# A nanobody at the aromatic face of a DUF1905 protein

A tryptophan stood on a loop of the target, a DUF1905 domain-containing protein from the Telluria group, beside strands bearing further aromatic side chains. A nanobody of 112 residues was set against this surface.

Target sequence: MPKAAITPITIGPFEFSAPLWCYTAEKASWYFVSLPVDTADDIRACTDGARRGWGSIPVSATIGSSVWSTSLFPHKESSTYLLPIKAEIRKKQALEIDKIAQVVLSIKIA

Starting nanobody: EVQLVESGGGLVQAGGSLRLSCVASGIDSSLLAMAWYRQPPGNERDWVATILLDEIYYADSVKGRFTVSRDNAKNTLYLQMNSLEPEDTATYYCWDEGADIWGQGTLVTVSS

Structure prediction before any mutation:
Amino acid sequence: MPKAAITPITIGPFEFSAPLWCYTAEKASWYFVSLPVDTADDIRACTDGARRGWGSIPVSATIGSSVWSTSLFPHKESSTYLLPIKAEIRKKQALEIDKIAQVVLSIKIA
Amino acid sequence: EVQLVESGGGLVQAGGSLRLSCVASGIDSSLLAMAWYRQPPGNERDWVATILLDEIYYADSVKGRFTVSRDNAKNTLYLQMNSLEPEDTATYYCWDEGADIWGQGTLVTVSS
């Protein structure tokens, strides 16, 4: 049976390694990994015409034993996507600032 | 648990202004990638604006008229809407994209 258009389309996996980093403004802190530019380019090519709103991309992310749903956020300053890493995942996987995280992404296309 | 509550909607004449507020509670990544969407009567939700860190993005239809700001101490996202037009009539929703949580919406009606 050919791949039907009604099947939810997931593209990937896309694997990469990147250091965890933190952005702090006023008393708020947010934690990310930045996608390598070539991974971001591959993802942009696969999602051309499917991006919504301001350009974010829904993903399923995996680090170690943790799998969760989130979005890739376009970030003009770095010319790539940011993957937010919520506190639950950072604690469970013992992620530390400036340490490399191994990430697997699956892109969710409607 | 994360909740978003919008307020500030109402009836306003064309050319007028309104300021909408979105108050967030229980958010771990407070005000990260926060957005305003709107749903005109009988239509799908349309993206209005998004703030990510110190970057702000606007839909072409509202650029120059709408301004997003936030107050991290109050966990509040604002939408200042100026030079309102009848086509701005919609229910306005706040969205925390990182948490995938929507508010319940606040109705804005712009009369001609």

Every structure and outcome described here came from computation, and none was tested by experiment. Residues are numbered sequentially along each chain, without an antibody numbering scheme.

The loop tryptophan, Trp54, met the binder's framework and all three of its complementarity-determining regions (CDRs). On the target's strands lay Tyr23, Trp30, Phe32, Phe73 and His75, with Lys76 and Glu77 in an adjoining helix. Each step applied one or two swaps to the best design so far, called the reference, which was at first the starting nanobody.

## Y57H

Y57H replaced a CDR2 tyrosine that lay against the target's Trp54 and Lys76. Relative to the reference, the swap was predicted to be neutral for binding, and it was not retained. Histidine touched the same partners, suggesting that a smaller flat ring could serve here.

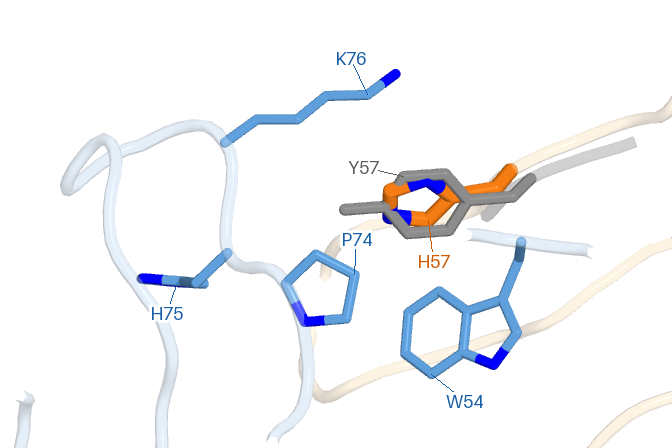
Y57H beside the target's Trp54 and Lys76, with the old side chain gray, the new one orange and target residues blue. Each close-up shows one of several predicted models, with close polar atoms joined by dashes; the description keeps to bonds found in a majority of the models.

## L52Q

Leu52 of CDR2 rested on the target's Trp54 and Phe73. Applied to this binder, L52Q was predicted to be strongly detrimental. Glutamine kept Trp54 but lost Phe73, and the binder's Glu55 parted from the target's His75. A polar amide was probably a poor substitute for hydrocarbon between aromatic rings.

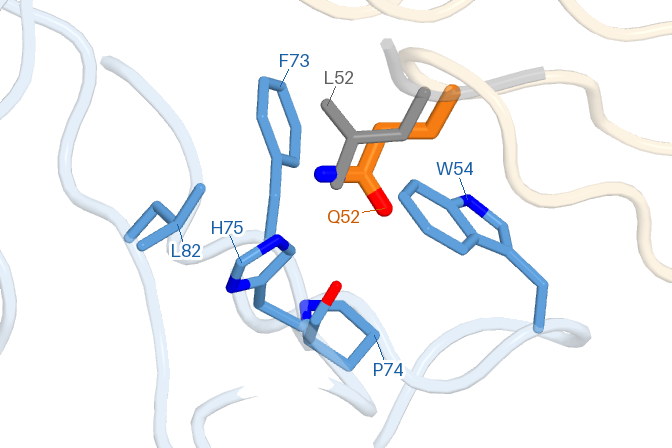
L52Q with the target's Trp54 and Phe73.

## E55G

E55G removed a CDR2 glutamate that lay along the target's His75 and Lys76 and hydrogen-bonded to the backbone of Lys76 and Glu77, close to the like charge of Glu77. The modelled variant bound far more weakly than the reference. Glycine made no lasting contact, and the binder's Ala33 left the target's Trp54. The glutamate's interactions apparently outweighed any repulsion.

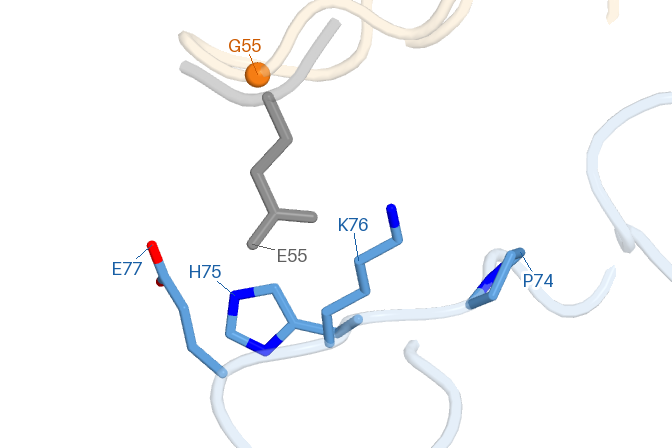
E55G with the target's His75, Lys76 and Glu77.

## D28M and L53A

D28M changed a CDR1 residue with no stable partner, while L53A shortened a CDR2 leucine lying across the target's Tyr23, Trp30 and Phe32. Computationally, the pair compared very unfavorably with the reference. Met28 also found no partner, and Ala53 fell short of Phe32. The binder's Asp54 gained a hydrogen bond to the target's Tyr23, but contacts at binder positions 33 and 55 lapsed. Reduced nonpolar coverage was a plausible cause, though the swaps were not separated.

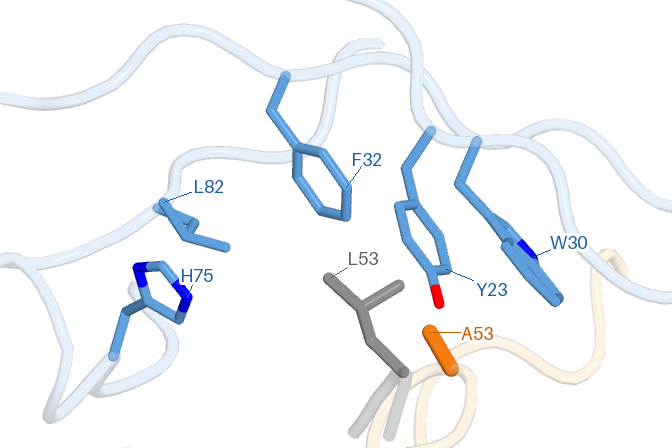
L53A with the target's Tyr23, Trp30 and Phe32.

## L52D and G98F

L52D put a charge in place of the leucine between the target's Trp54 and Phe73, and G98F enlarged a CDR3 glycine that only grazed Phe73. In the model, this variant seemed to bind much less strongly. Asp52 lost Trp54, while Phe98 reached the target's Pro84. The binder's Asp28 found the target's Lys86 and Ala87, but its Leu32, Ala33 and Trp47 each lost a contact. Burying a carboxylate among rings may have been costly, although the phenylalanine's share was unknown.

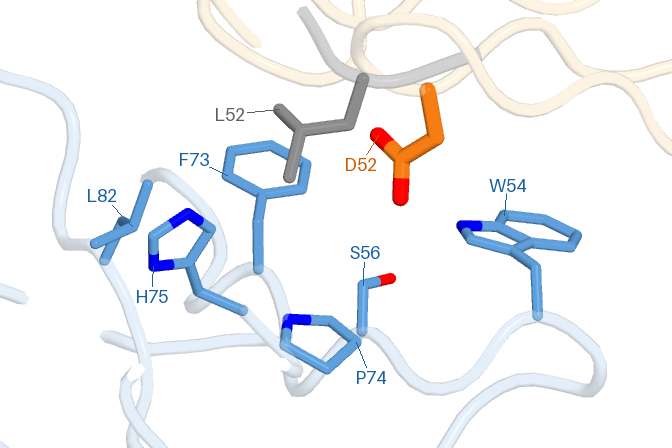
L52D with the target's Trp54 and Phe73.

## L32K

L32K replaced the CDR1 leucine nestled among the target's Trp30, Phe32, Phe73 and Pro84. The variant was expected to lose much of its affinity. Lysine kept the other partners but missed Phe73, and the binder's Ala33 lost the target's Trp54. A flexible, charged chain probably filled this nonpolar hollow less well than branched leucine.

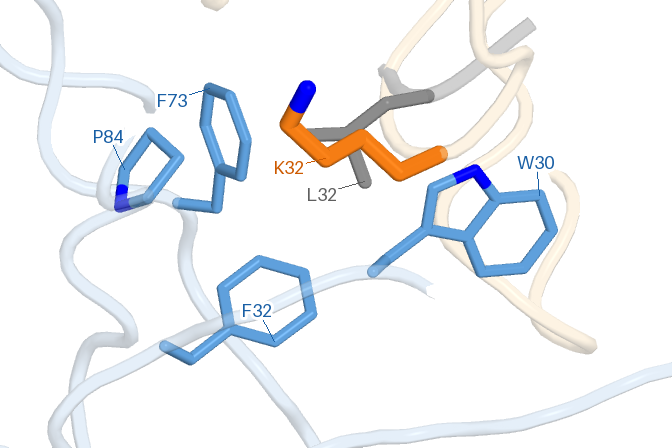
L32K among the target's Trp30, Phe32, Phe73 and Pro84.

## S29L and T50L

S29L altered a CDR1 serine without a steady partner, and T50L enlarged a CDR2 threonine touching the target's Trp54. Relative to the reference, the pair was predicted to be very harmful to binding. No reliable bound arrangement emerged, so contacts could not explain the result or assign it to either swap.

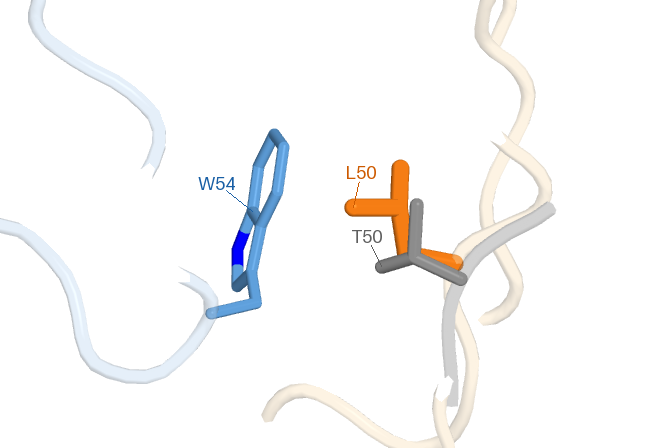
T50L beside the target's Trp54.

## L52P and L53P

L52P and L53P replaced neighboring CDR2 leucines that together covered the target's Trp54, Phe73, Tyr23, Trp30 and Phe32. In this binder, the swaps were computed to be severely detrimental, and the complex could not be modelled with confidence. Proline restricts the backbone and lacks an amide hydrogen, so two in succession may have distorted the loop.

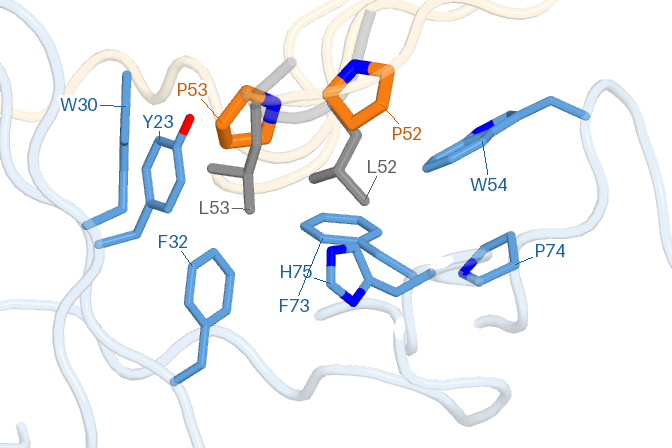
L52P and L53P superimposed on the earlier design's pose, near the target's Tyr23, Trp30, Phe32, Trp54 and Phe73.

## L52F

L52F introduced an aromatic ring where the binder's leucine met the target's Trp54 and Phe73. The variant was predicted to bind more strongly and became the reference. Phenylalanine kept both partners and extended to the target's Phe32, His75 and Leu82, although the binder's Glu97 no longer rested on the target's Ser71. The ring appeared to fill nonpolar space that leucine had left open.

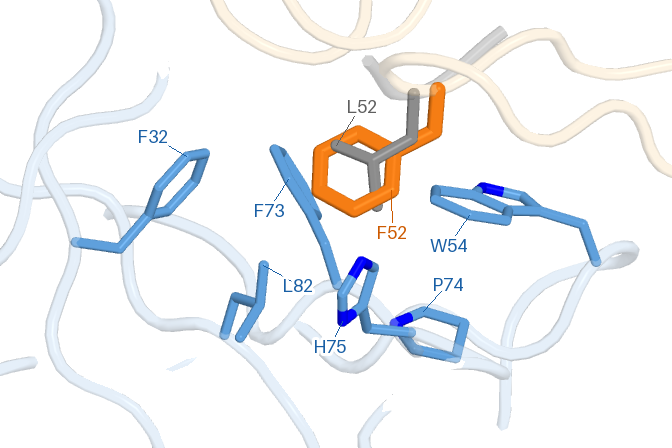
L52F among the target's Phe32, Trp54, Phe73, His75 and Leu82.

## F52W

F52W enlarged that ring, which touched the target's Phe32, Trp54, Phe73, His75 and Leu82. Computationally, the variant bound far less favorably than the reference. Tryptophan hydrogen-bonded to the backbone of the target's Pro74 but lost His75, and the binder shifted. Despite some new contacts, its Leu32 left the target's Phe73 and Pro84, and its Ala33 left Trp54. The indole was probably too large to fit without displacing its neighbors.

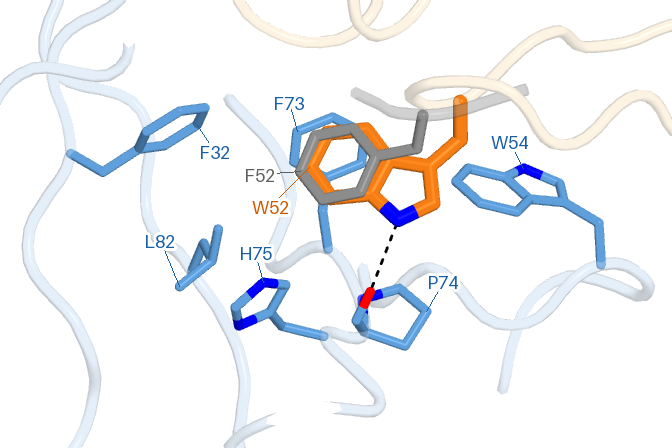
F52W with the target's Phe32, Trp54, Phe73, Pro74 and His75.

## S29D and I56T

S29D changed the unengaged CDR1 serine, and I56T a CDR2 isoleucine that brushed the target's Lys76. The modelled variant seemed to bind about as strongly as the reference, which stayed in place. Asp29 and Thr56 formed backbone hydrogen bonds with the target's Trp30 and Lys76, respectively. These bonds evidently brought little net benefit.

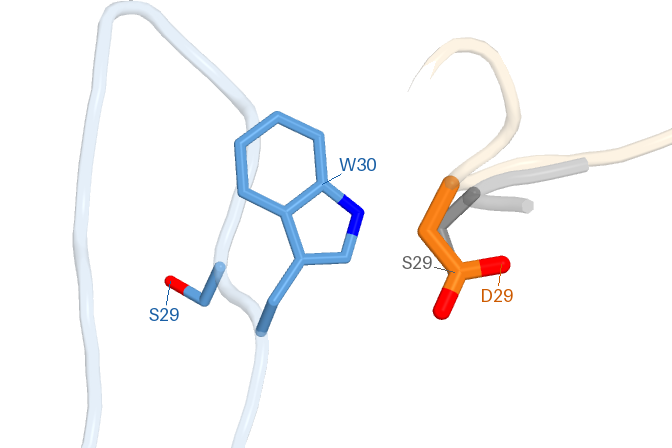
S29D beside the target's Ser29 and Trp30.

## D54H

D54H replaced a CDR2 aspartate lying near the like charge of the target's Glu77. The variant was expected to keep the reference's affinity and was not adopted. Histidine exchanged the repulsion for a hydrogen bond to Glu77. Perhaps water screened this position enough that neither interaction counted for much.

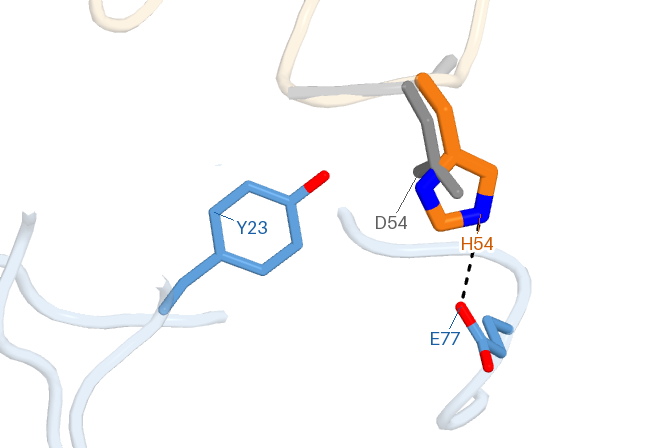
D54H with the target's Tyr23 and Glu77.

## L32P

L32P returned to the binder's leucine among the target's Trp30, Phe32, Phe73 and Pro84. Against the reference, the predicted effect on binding was a large loss. Proline reached only Trp30 and Phe32, and the binder's Ala33 again left the target's Trp54. Together with the lysine result, this suggested that the hollow required both nonpolar character and leucine's reach.

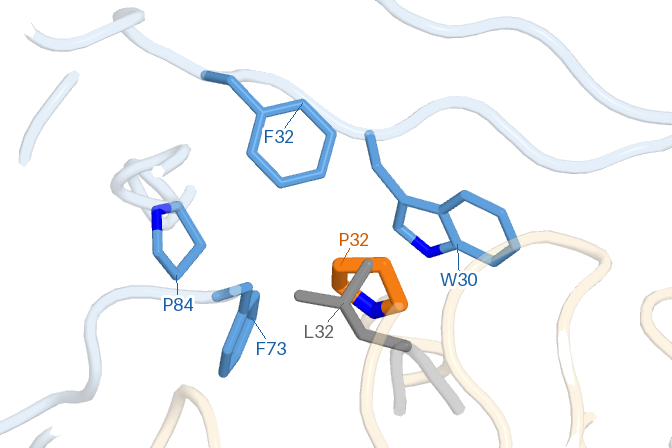
L32P with the target's Trp30, Phe32, Phe73 and Pro84.

## L53H and E55D

L53H replaced the binder's leucine on the target's Tyr23, Trp30 and Phe32, while E55D shortened the glutamate bonded to the backbone of the target's Lys76 and Glu77. Applied together, they were predicted to be highly detrimental. His53 retained only Tyr23, now with a hydrogen bond, and Asp55 had no stable partner. The binder's Leu32 and Ala33 also lost contacts. Either swap could have loosened the interface.

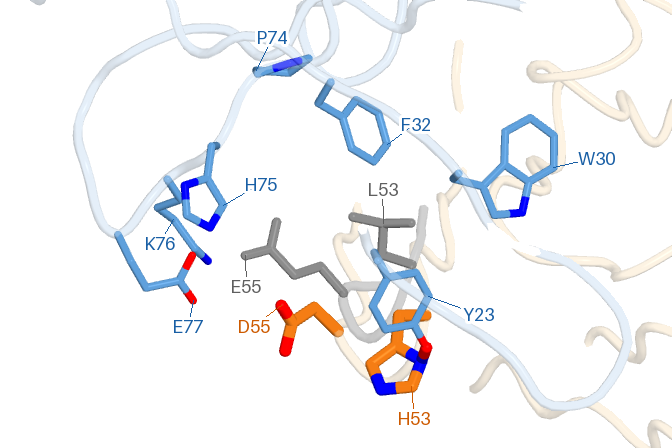
L53H and E55D with the target's Tyr23, Trp30, Phe32, Lys76 and Glu77.

## L53E

L53E alone placed a carboxylate where the binder's leucine covered the target's Tyr23, Trp30 and Phe32. This variant was computed to bind far more weakly, with no dependable docked structure. Contacts therefore offered no explanation, but a negative charge would be expected to sit poorly against aromatic faces.

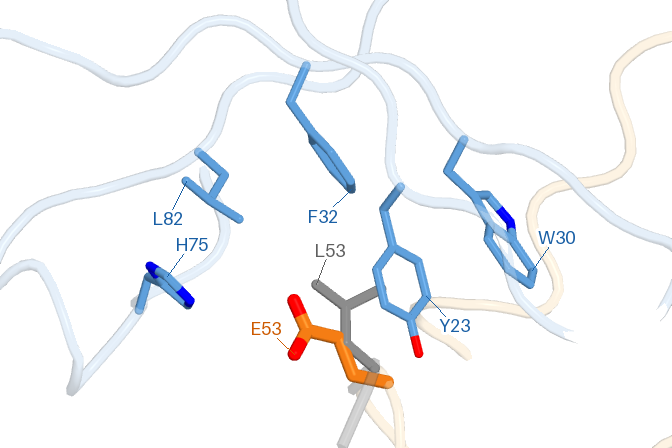
L53E near the target's Tyr23, Trp30 and Phe32.

## I56T and G98L

I56T again replaced the isoleucine skimming the target's Lys76, this time with G98L at a CDR3 glycine that had no steady contact. Computationally, the pair bound favorably, and both swaps joined Phe52 in the new reference. Thr56 made its backbone hydrogen bond to Lys76, while Leu98 settled against the target's Phe73 and Pro84. Since I56T had brought no gain alongside S29D, the added nonpolar contact was the likelier source, but neither swap was tested alone.

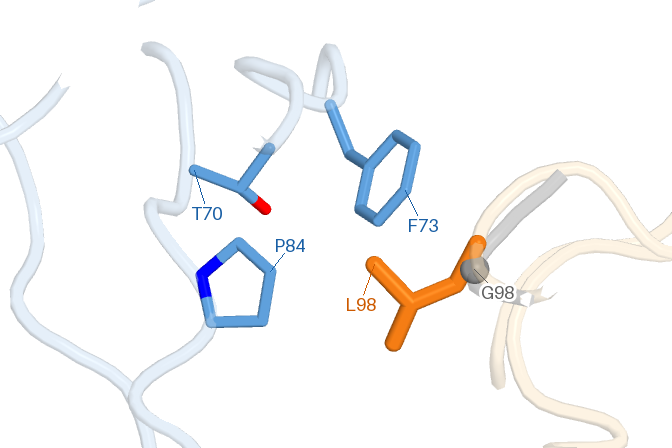
G98L with the target's Phe73 and Pro84.

## L53R and E55Q

L53R put arginine in place of the leucine facing the target's Tyr23, Trp30 and Phe32, and E55Q neutralized the glutamate beside the target's His75, Lys76 and Glu77. Predicted binding appeared much weaker than in the reference. Arg53 held only Tyr23, and Gln55 had no lasting contact. The binder's Ser30, Ala33 and Phe52 each lost an interaction too. Poorer aromatic coverage and lost backbone bonds may both have contributed.

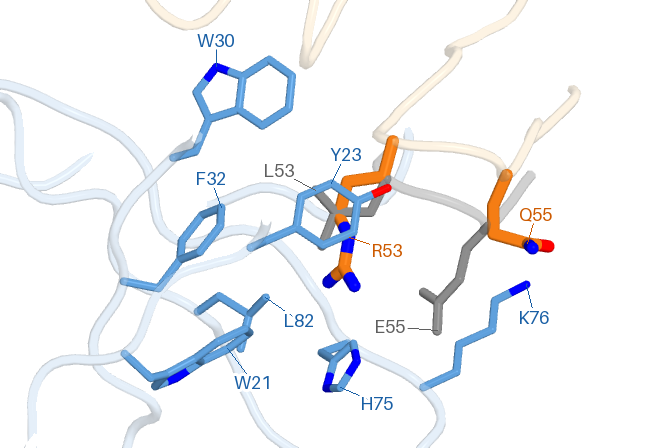
L53R and E55Q with the target's Tyr23, Trp30, Phe32, His75 and Lys76.

## E55D and E97D

E55D shortened the glutamate bonded to the backbone of the target's Lys76 and Glu77. E97D shortened a CDR3 glutamate that by then formed a salt bridge with the target's Arg52, hydrogen-bonded to Trp54 and Ser56, and touched Phe73. The variant was expected to lose affinity sharply. Asp97 preserved those interactions and added a backbone bond with Arg52, whereas Asp55 kept Lys76 but lost His75 and Glu77. Insufficient reach at position 55 was a plausible cause, though E97D could not be excluded.

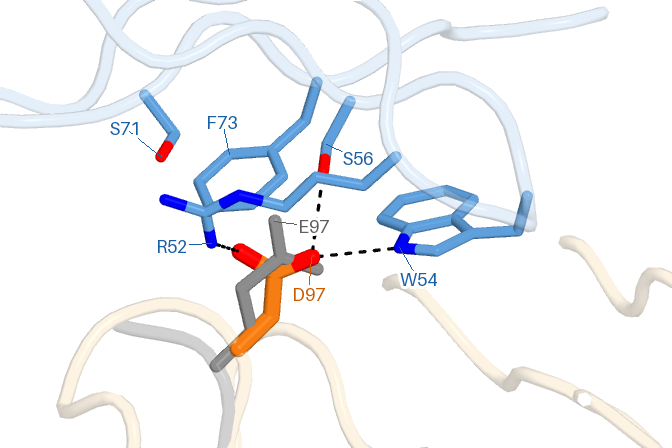
E97D with the target's Arg52, Trp54, Ser56 and Phe73.

## D54W

D54W placed a bulky ring at the binder's aspartate near the target's Glu77. Relative to the reference, it was predicted to be detrimental to binding. The new tryptophan lay against the target's Tyr23 and His75 and hydrogen-bonded to Glu77, so the contacts alone did not explain the decline.

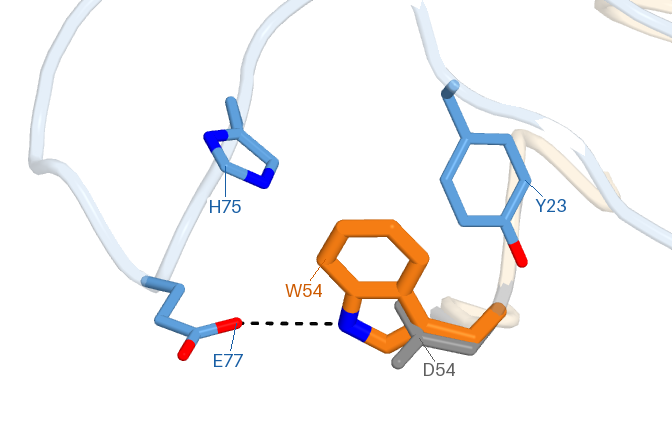
D54W with the target's Tyr23, His75 and Glu77.

## The resulting design

The best design carried L52F, I56T and G98L. Its interface was modelled with confidence, and its predicted binding was far better than that of the starting nanobody.

Final nanobody: EVQLVESGGGLVQAGGSLRLSCVASGIDSSLLAMAWYRQPPGNERDWVATIFLDETYYADSVKGRFTVSRDNAKNTLYLQMNSLEPEDTATYYCWDELADIWGQGTLVTVSS

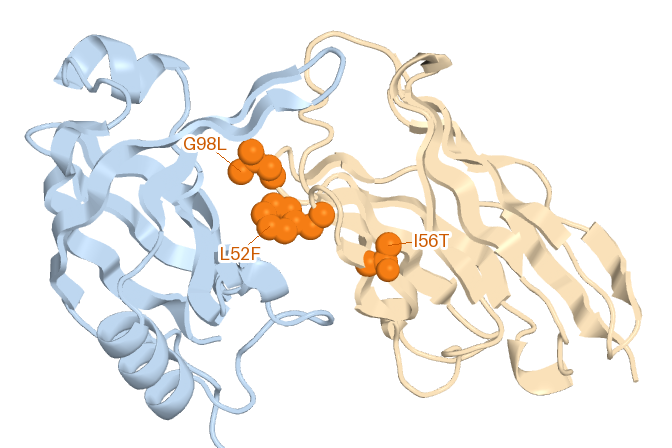
The final complex, with the target pale blue, the binder pale orange and the side chains changed from the start shown as orange spheres.

## What the target asked of a binder

The predictions favored closely fitted nonpolar side chains over the target's aromatic face. Binder position 52 did best with phenylalanine, while glutamine and the larger tryptophan fared badly. Leucine was preferred at 32 and 53, and leucine at 98, introduced with threonine at 56, extended the coverage of the target's Phe73 and Pro84. The binder's Ala33, Trp47, Thr50 and Tyr57 surrounded the target's Trp54, with histidine tolerated at 57.

Among polar residues, the models favored keeping the binder's Glu55 against the backbone of the target's Lys76 and Glu77, and its Glu97 beside the target's Arg52, Trp54 and Ser56, though position 97 was never varied alone. They argued against charge or proline at binder positions 32, 52 and 53, against shortening or neutralizing Glu55, and against a bulky ring at 54. Extra hydrogen bonds did not by themselves improve predicted binding.